Side-chain swaps in a nanobody against a Bacteroidales histidine phosphatase family protein

The target was a histidine phosphatase family protein from a Bacteroidales bacterium.

Target sequence: MAYKELFVLRHAKSSWDEPDKDDIDRALTTRGINDAYSMANRLIKHLKEVDLIVTSHANRAMHTSTIFAGVIGYPFEKIKITSRIYEVSEIQLSTLVKELPEDLTRILIVGHNPTFTYYVNRYLLKSIDNIPTAGIVGMSFNTASWKDISRENLQSSFFEFPKKEQ

Starting nanobody, numbered sequentially along the chain: DVQLVESGGGLVQPGGSLRLSCAASGDFGSVYEWGWYRQAPGKQRELVATIDDGGSTNYADSVKGRFTISRDNAKNTVYLQMNSLRPEDTAVYYCNAELKPSPNFVEDYWGQGTLVTVSS

Here is the predicted structure of the unmutated complex.
């Protein structure tokens, strides 16, 4: 059975507390770091055999990716960093996903709203309102090619996000 | 993993009836909402009917009065009784199950589809 699995992770909560920093350099908050660790631990079963992590080059996305990689046992040097996830449209993101290596089956992408919410809603018939920070959507497609992922071959999905009262 | 298998599709004449079944297998919790969806050639997948864990149902306008969704909790199965079938009901019919293991976690599963053809 041929399949492709895409995990779409919004970076964890970041801070505006450093007014001289550019947006791309904003750091995660303490809450964001804790949420990223908590979510990564809850998601080990889904993510432990991910073939590739692709992350936005924004600091908050790279840091979130590093936390997830550490928890799931993914080698840090294999994290792919790209400028093609930062400040892009959902159509541009769709192009990037369809260009992913065809021999890879399970891929985690890490990036930003609103693009990530718009992007997953291209595939989810039951659309979601918003992916919270450190929230993740997983989508499993019954197809052998990233070029062919579609609503029609979406076999399952999940949506999980941090608890507010933890 | 939850797997959904539809059955009961086939060829039927206008005015006829079919009953679709969808059985859930695997290790799963309570289904929050069952649904039937359909996709005709060249069209987008559309909602046909839902039934939630409280028994509340919802139907697309095009099928009201003709289709009935029901479930059998003991068999983890959802049904769609389709009466007074019309050529425009021709489509692949998909079973859907939505699970909510916790307030912050939603799972959504689709079957492979079963073809219904309404033609003389």
């Amino acid at each position: 059975m041929a399949y492709k699995e895409l995990f779409v992770l919004r970076h964890a909560k970041s801070s505006w507390d450093e007014p001289d920093k550019d947006d791309i350099d904003r750091a995660l908050t303490t809450r964001g770091i804790n949420d990223a660790y908590s979510m990564a631990n809850r998601l080990i079963k889904h993510l432990k055999e991910v073939d590739l992590i692709v992350t936005s080059h924004a600091n908050r996305a790279m840091h979130t990716s590093t936390i997830f990689a550490g928890v799931i046992g993914y080698p840090f040097e294999k994290i792919k960093i790209t400028s093609r996830i930062y400040e892009v449209s959902e159509i541009q993101l769709s192009t990037l996903v369809k260009e992913l290596p065809e021999d890879l089956t399970r891929i985690l992408i890490v990036g930003h709203n609103p693009t990530f919410t718009y992007y997953v809603n291209r595939y989810l018939l039951k659309s979601i309102d918003n992916i919270p920070t450190a929230g993740i959507v997983g989508m499993s497609f019954n197809t052998a090619s990233w070029k062919d992922i579609s609503r029609e071959n979406l076999q399952s999905s999940f949506f999980e996000f941090p608890k507010k009262e933890q | 993993d939850v797997q959904l298998v539809e059955s009961g599709g086939g060829l039927v004449q206008p005015g006829g009836s079919l009953r679709l079944s969808c059985a859930a297998s695997g290790d799963f919790g309570s289904v929050y909402e069952w649904g039937w969806y359909r996709q005709a050639p060249g069209k987008q997948r559309e909602l046909v009917a839902t039934i939630d864990d409280g028994g509340s149902t919802n139907y697309a306008d095009s099928v009201k009065g003709r289709f009935t969704i029901s479930r059998d909790n003991a068999k983890n199965t959802v049904y769609l009784q389709m009466n007074s079938l019309r050529p425009e009901d021709t489509a692949v019919y998909y079973c859907n199950a939505e699970l909510k293991p916790s307030p912050n976690f939603v799972e959504d599963y689709w079957g492979q589809g079963t073809l219904v053809t309404v033609s003389s």

All structures and outcomes here came from structure prediction, and binding was never measured.

The first mutant combined N104H and Y109Q in the binder's CDR3. N104 had paired backbones with target F161, rested against F161 and K163, and hydrogen-bonded to the P162 backbone, while Y109 lay against target S156. The mutant ranked far lower than the start. H104 kept the F161 and K163 contacts but lost the P162 bond, and Q109 only grazed Q155 and S156. Either loss may have outweighed the contacts gained by binder E107 with F158 and W110 with Q155.

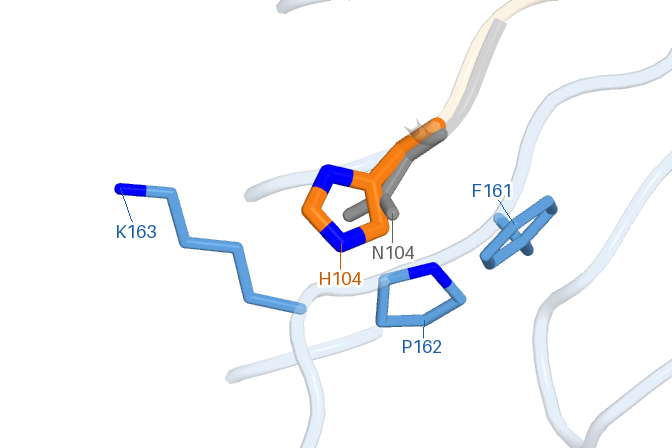
N104H near target F161, P162 and K163, with the old side chain gray, the new one orange and target residues blue. Here and below, any dashes link polar atoms that lie close in one sampled model; the description keeps to bonds found in a majority of the models.

Next came P103G and Y109G, at a proline that brushed target F161 and the tyrosine beside S156. The pair was computed to be strongly unfavorable, and the binder could not be placed reliably. Glycines may have left CDR3 too flexible to lie along the target's strand.

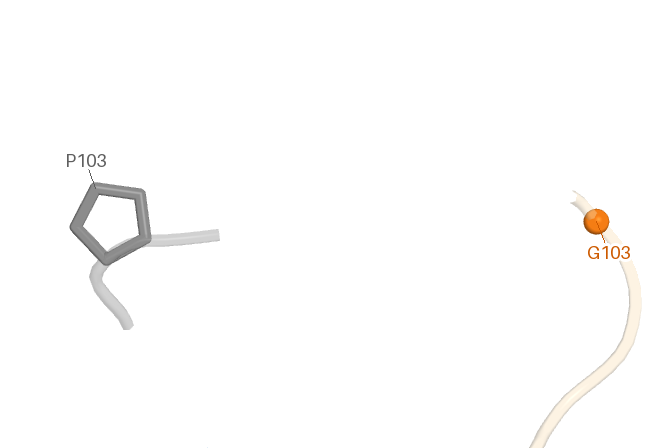
P103G, with the mutant overlaid on the earlier pose and no target residue close enough to draw.

V106A was paired with Y109S. Binder V106 had paired backbones with target F159, and Y109 had leaned on S156. This mutant also ranked far lower, with no trustworthy binding arrangement. Alanine can make the same backbone bonds but favors an extended strand less than valine does, which may have contributed.

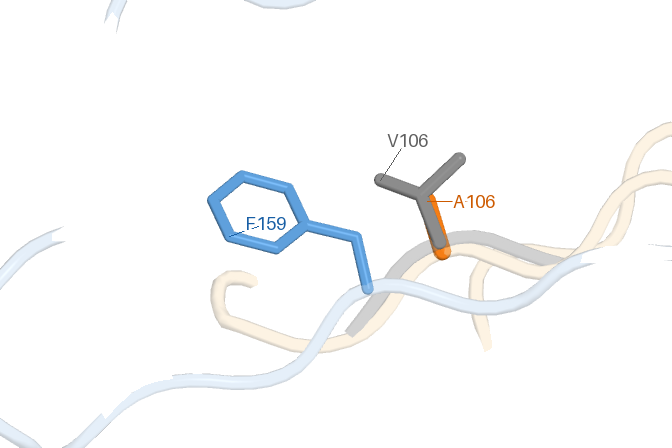
V106A beside target F159.

N96D and E107T changed a CDR3 asparagine that hydrogen-bonded to target K126 and a glutamate that skimmed S157 and F158. Together they were predicted to weaken binding. D96 formed a salt bridge with K126 and T107 settled against F158, but framework R45 lost its bond to the target's E152 backbone. Binder E98 and D108 already engaged K126, so another acid may have crowded like charges.

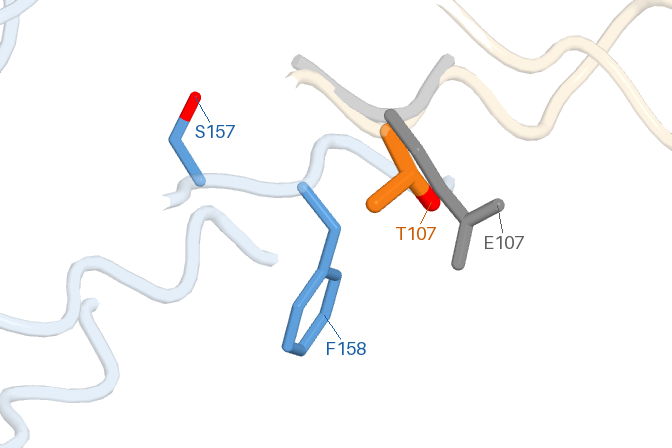
E107T near target S157 and F158.

F105L and D108Q followed. Binder F105 had rested on target F158 and E160, while D108 had a salt bridge to K126 and backbone pairing with S157. The mutant ranked higher and became the running best. L105 held the same neighbors and Q108 kept the pairing. The salt bridge from 108 disappeared, but E33 in CDR1 formed one with K126. Leucine may have fitted better, or the acids may have been better distributed; the swaps were not separated.

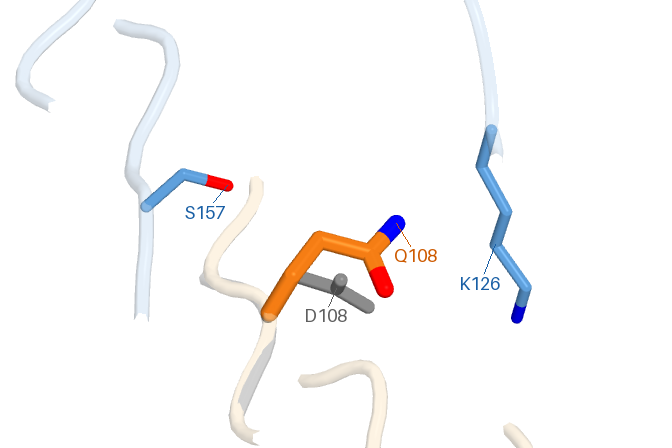
D108Q near target K126 and S157.

On that background, E98G and L105T replaced a salt-bridge partner of target K126 and the leucine against F158 and E160. The result was computed to be unfavorable. G98 made no lasting target contact, and T105 hydrogen-bonded to E160 but left F158. The new polar bond apparently did not repay the lost charge pair and nonpolar contact.

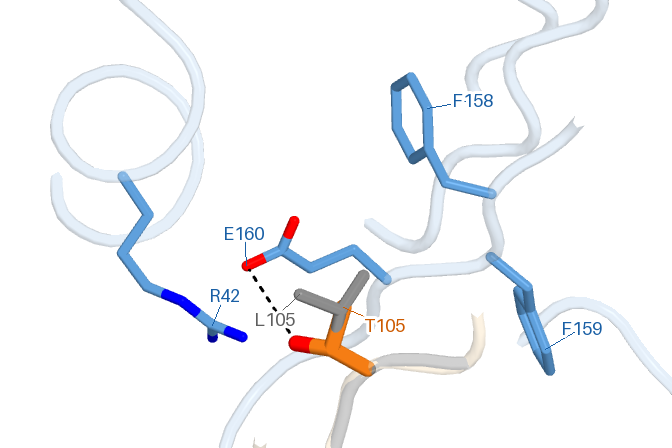
L105T among target R42, F158, F159 and E160.

L105D and Y109F altered the binder's contacts with target F158 and E160 and with S156, respectively. The mutant fell far below the running best, and its placement was uncertain. An aspartate between an aromatic ring and a glutamate seemed a poor match, though losing the tyrosine hydroxyl could also have mattered.

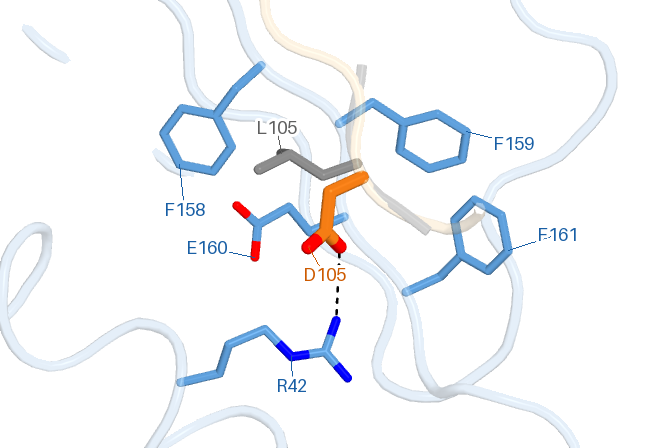
L105D among target R42 and F158 through F161.

L105N and V106T put polar groups where the binder met target F158 and E160 and paired with F159. They were predicted to weaken binding. T106 preserved the backbone pairing, while N105 touched E160 but not F158. As with T105, this suggested that the aromatic ring preferred a hydrophobic neighbor.

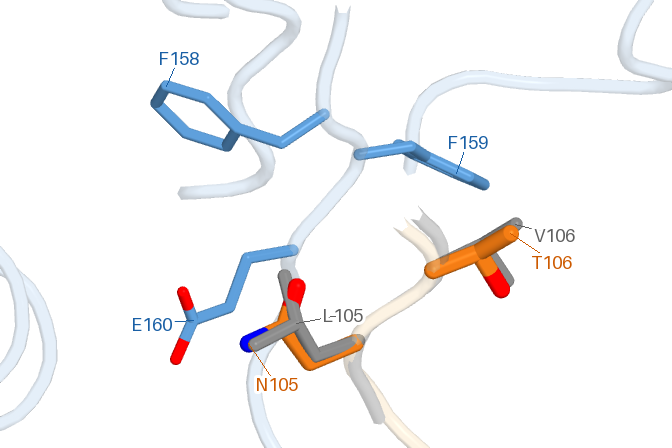
L105N and V106T along target F158, F159 and E160.

K100R and Y109T changed a CDR3 lysine with no persistent target contact and the tyrosine against S156. The pair was computed to be favorable and was carried forward in the running best. R100 likewise stayed clear of the target, and T109 only brushed Q155 and S156. Binder Q108 gained contact with L125 and W110 gained a backbone hydrogen bond to Q155, while R45 left L125 and N96 lost its K126 bond. Threonine's preference for strands may have helped, but the contacts gave no clear explanation.

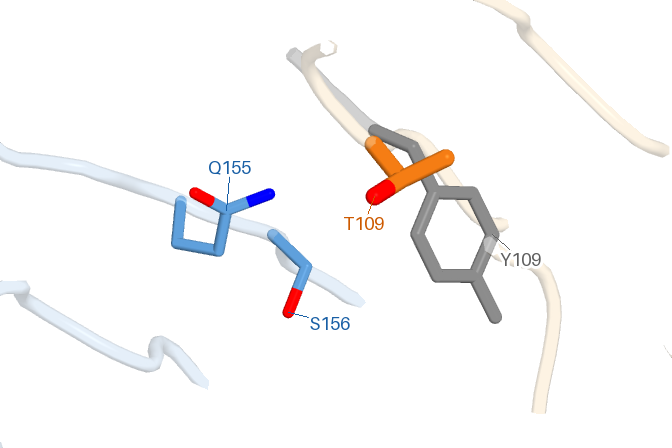
Y109T near target Q155 and S156.

E98V was then combined with L105T, at the binder's salt bridge to K126 and its contact with F158 and E160. The mutant ranked far lower than the running best. V98 lay against target L125, and T105 merely skimmed S157 and F158. Hydrophobic contact at 98 did not appear to rescue the combined losses.

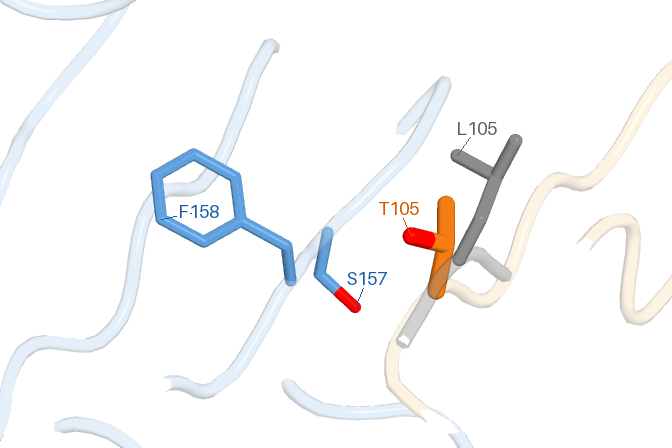
L105T near target S157 and F158, with the previous binder overlaid on the new pose.

P103I and N104F replaced the proline that grazed target F161 and the asparagine that engaged F161, P162 and K163. This was computed to be unfavorable. I103 remained marginal, and F104 kept the F161 and K163 contacts but, like histidine, lost the P162 bond. That loss, or the removal of proline's rigidity, was a plausible cause.

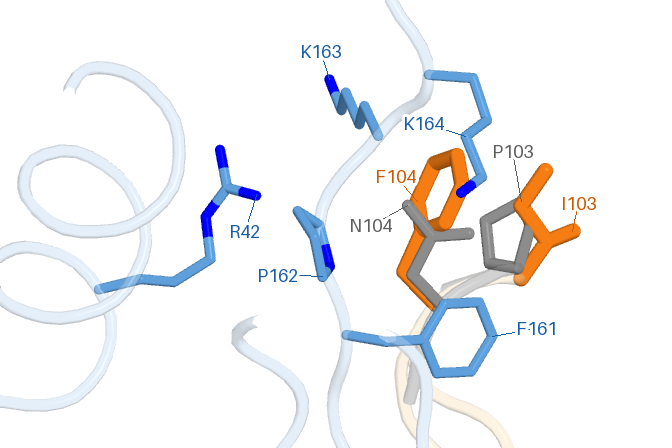
N104F and P103I near target R42 and F161 through K164.

The next mutant restored phenylalanine with L105F, against target F158 and E160, and added V106K at the backbone pairing with F159. It was predicted to weaken binding greatly. Both positions kept their contacts, while binder Q108 shifted from L125 to K126. These small changes did not explain so large a drop.

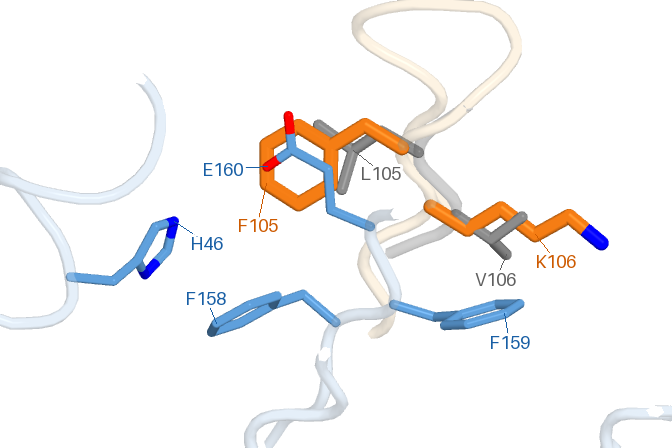
L105F and V106K near target H46, F158, F159 and E160.

L105F was also tried with N104D, changing the residue against F158 and E160 and the one against F161, P162 and K163. The combination ranked lower. F105 retained its neighbors, and D104 stayed on F161 and gained a salt bridge with target R42, but lost P162 and K163. Aspartate lacks asparagine's amide hydrogen-bond donor, which probably accounted for the missing P162 bond.

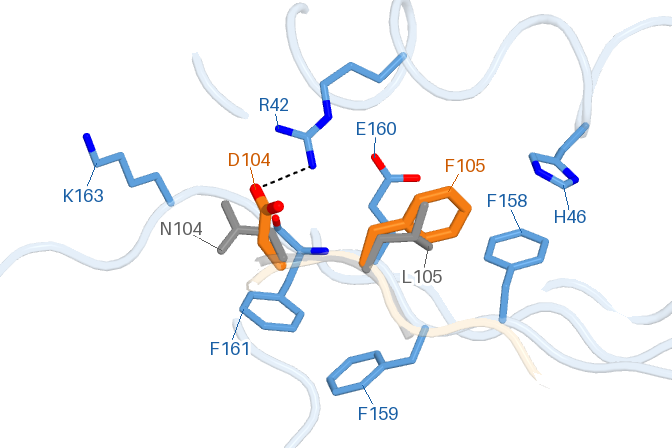
N104D and L105F near target R42, H46, F158 through F161, and K163.

E107I and Q108N changed the glutamate that skimmed target S157 and F158 and the glutamine that touched L125 and paired with S157. They were predicted to strengthen binding, and the mutant became the running best. I107 still made only light contact, and N108 kept the pairing but left L125. The contacts did not account for the gain, although isoleucine may have stabilized the extended strand.

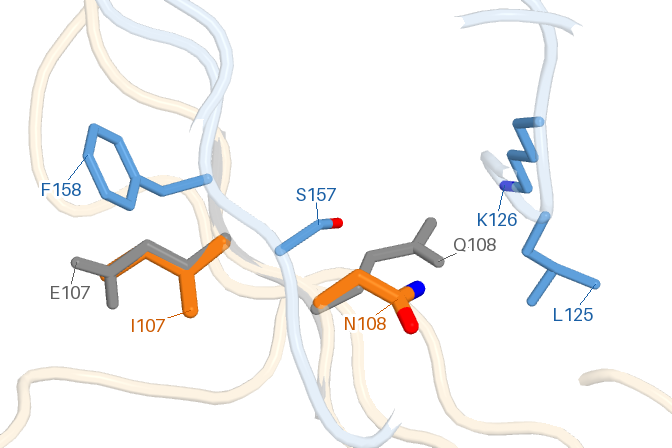
Q108N and E107I near target L125, K126, S157 and F158.

E33Y and V106N replaced the CDR1 salt-bridge partner of target K126 and the valine paired with F159. The mutant ranked lower. Y33 rested against K126 without a complementary charge, and N106 kept the backbone pairing. The missing salt bridge or asparagine's weaker strand preference could have been responsible.

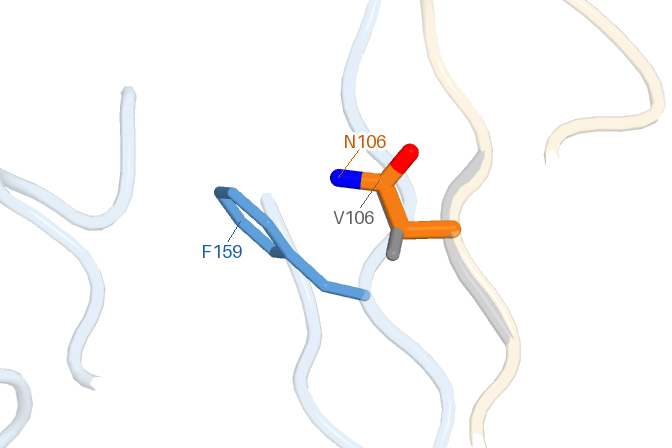
V106N beside target F159.

The best design overall carried K100R, F105L, E107I, D108N and Y109T. It ranked far higher than the start, with a confidently predicted interface.

Final sequence: DVQLVESGGGLVQPGGSLRLSCAASGDFGSVYEWGWYRQAPGKQRELVATIDDGGSTNYADSVKGRFTISRDNAKNTVYLQMNSLRPEDTAVYYCNAELRPSPNLVINTWGQGTLVTVSS

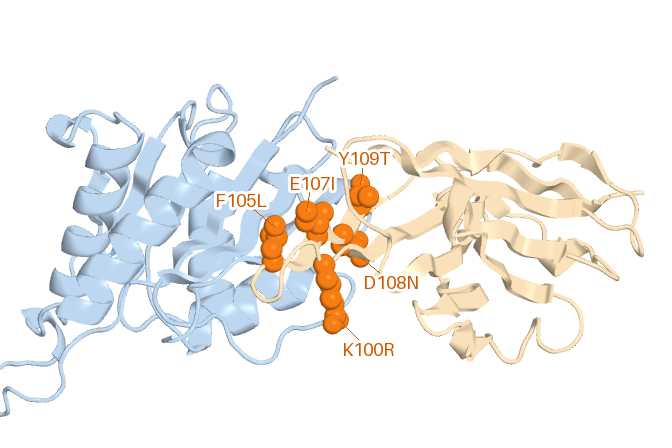
The final complex, with the target pale blue, the binder pale orange and side chains that differ from the start as orange spheres.

The predictions favored a binder running alongside the target's C-terminal strand, with the backbones of binder 104, 106, 108 and 110 pairing with F161, F159, S157 and Q155. Along it, they favored asparagine at 104 for the P162 bond, leucine at 105 against F158 and E160, and valine at 106. Isoleucine at 107, a neutral amide at 108 and threonine at 109 were also in the preferred combination. Binder E33 and E98 supplied negative charge for K126, and aromatic Y37 and W110 covered L125, while R45 and Q112 hydrogen-bonded to E152 and Q155.

The predictions disfavored mutants with glycines in CDR3, polar or charged residues at 105, replacements for N104 or V106, or loss of E33 or E98. New salt bridges from 96 or 104 did not suffice to raise the ranking. Because every mutant carried paired swaps, these preferences for single positions remained inferences.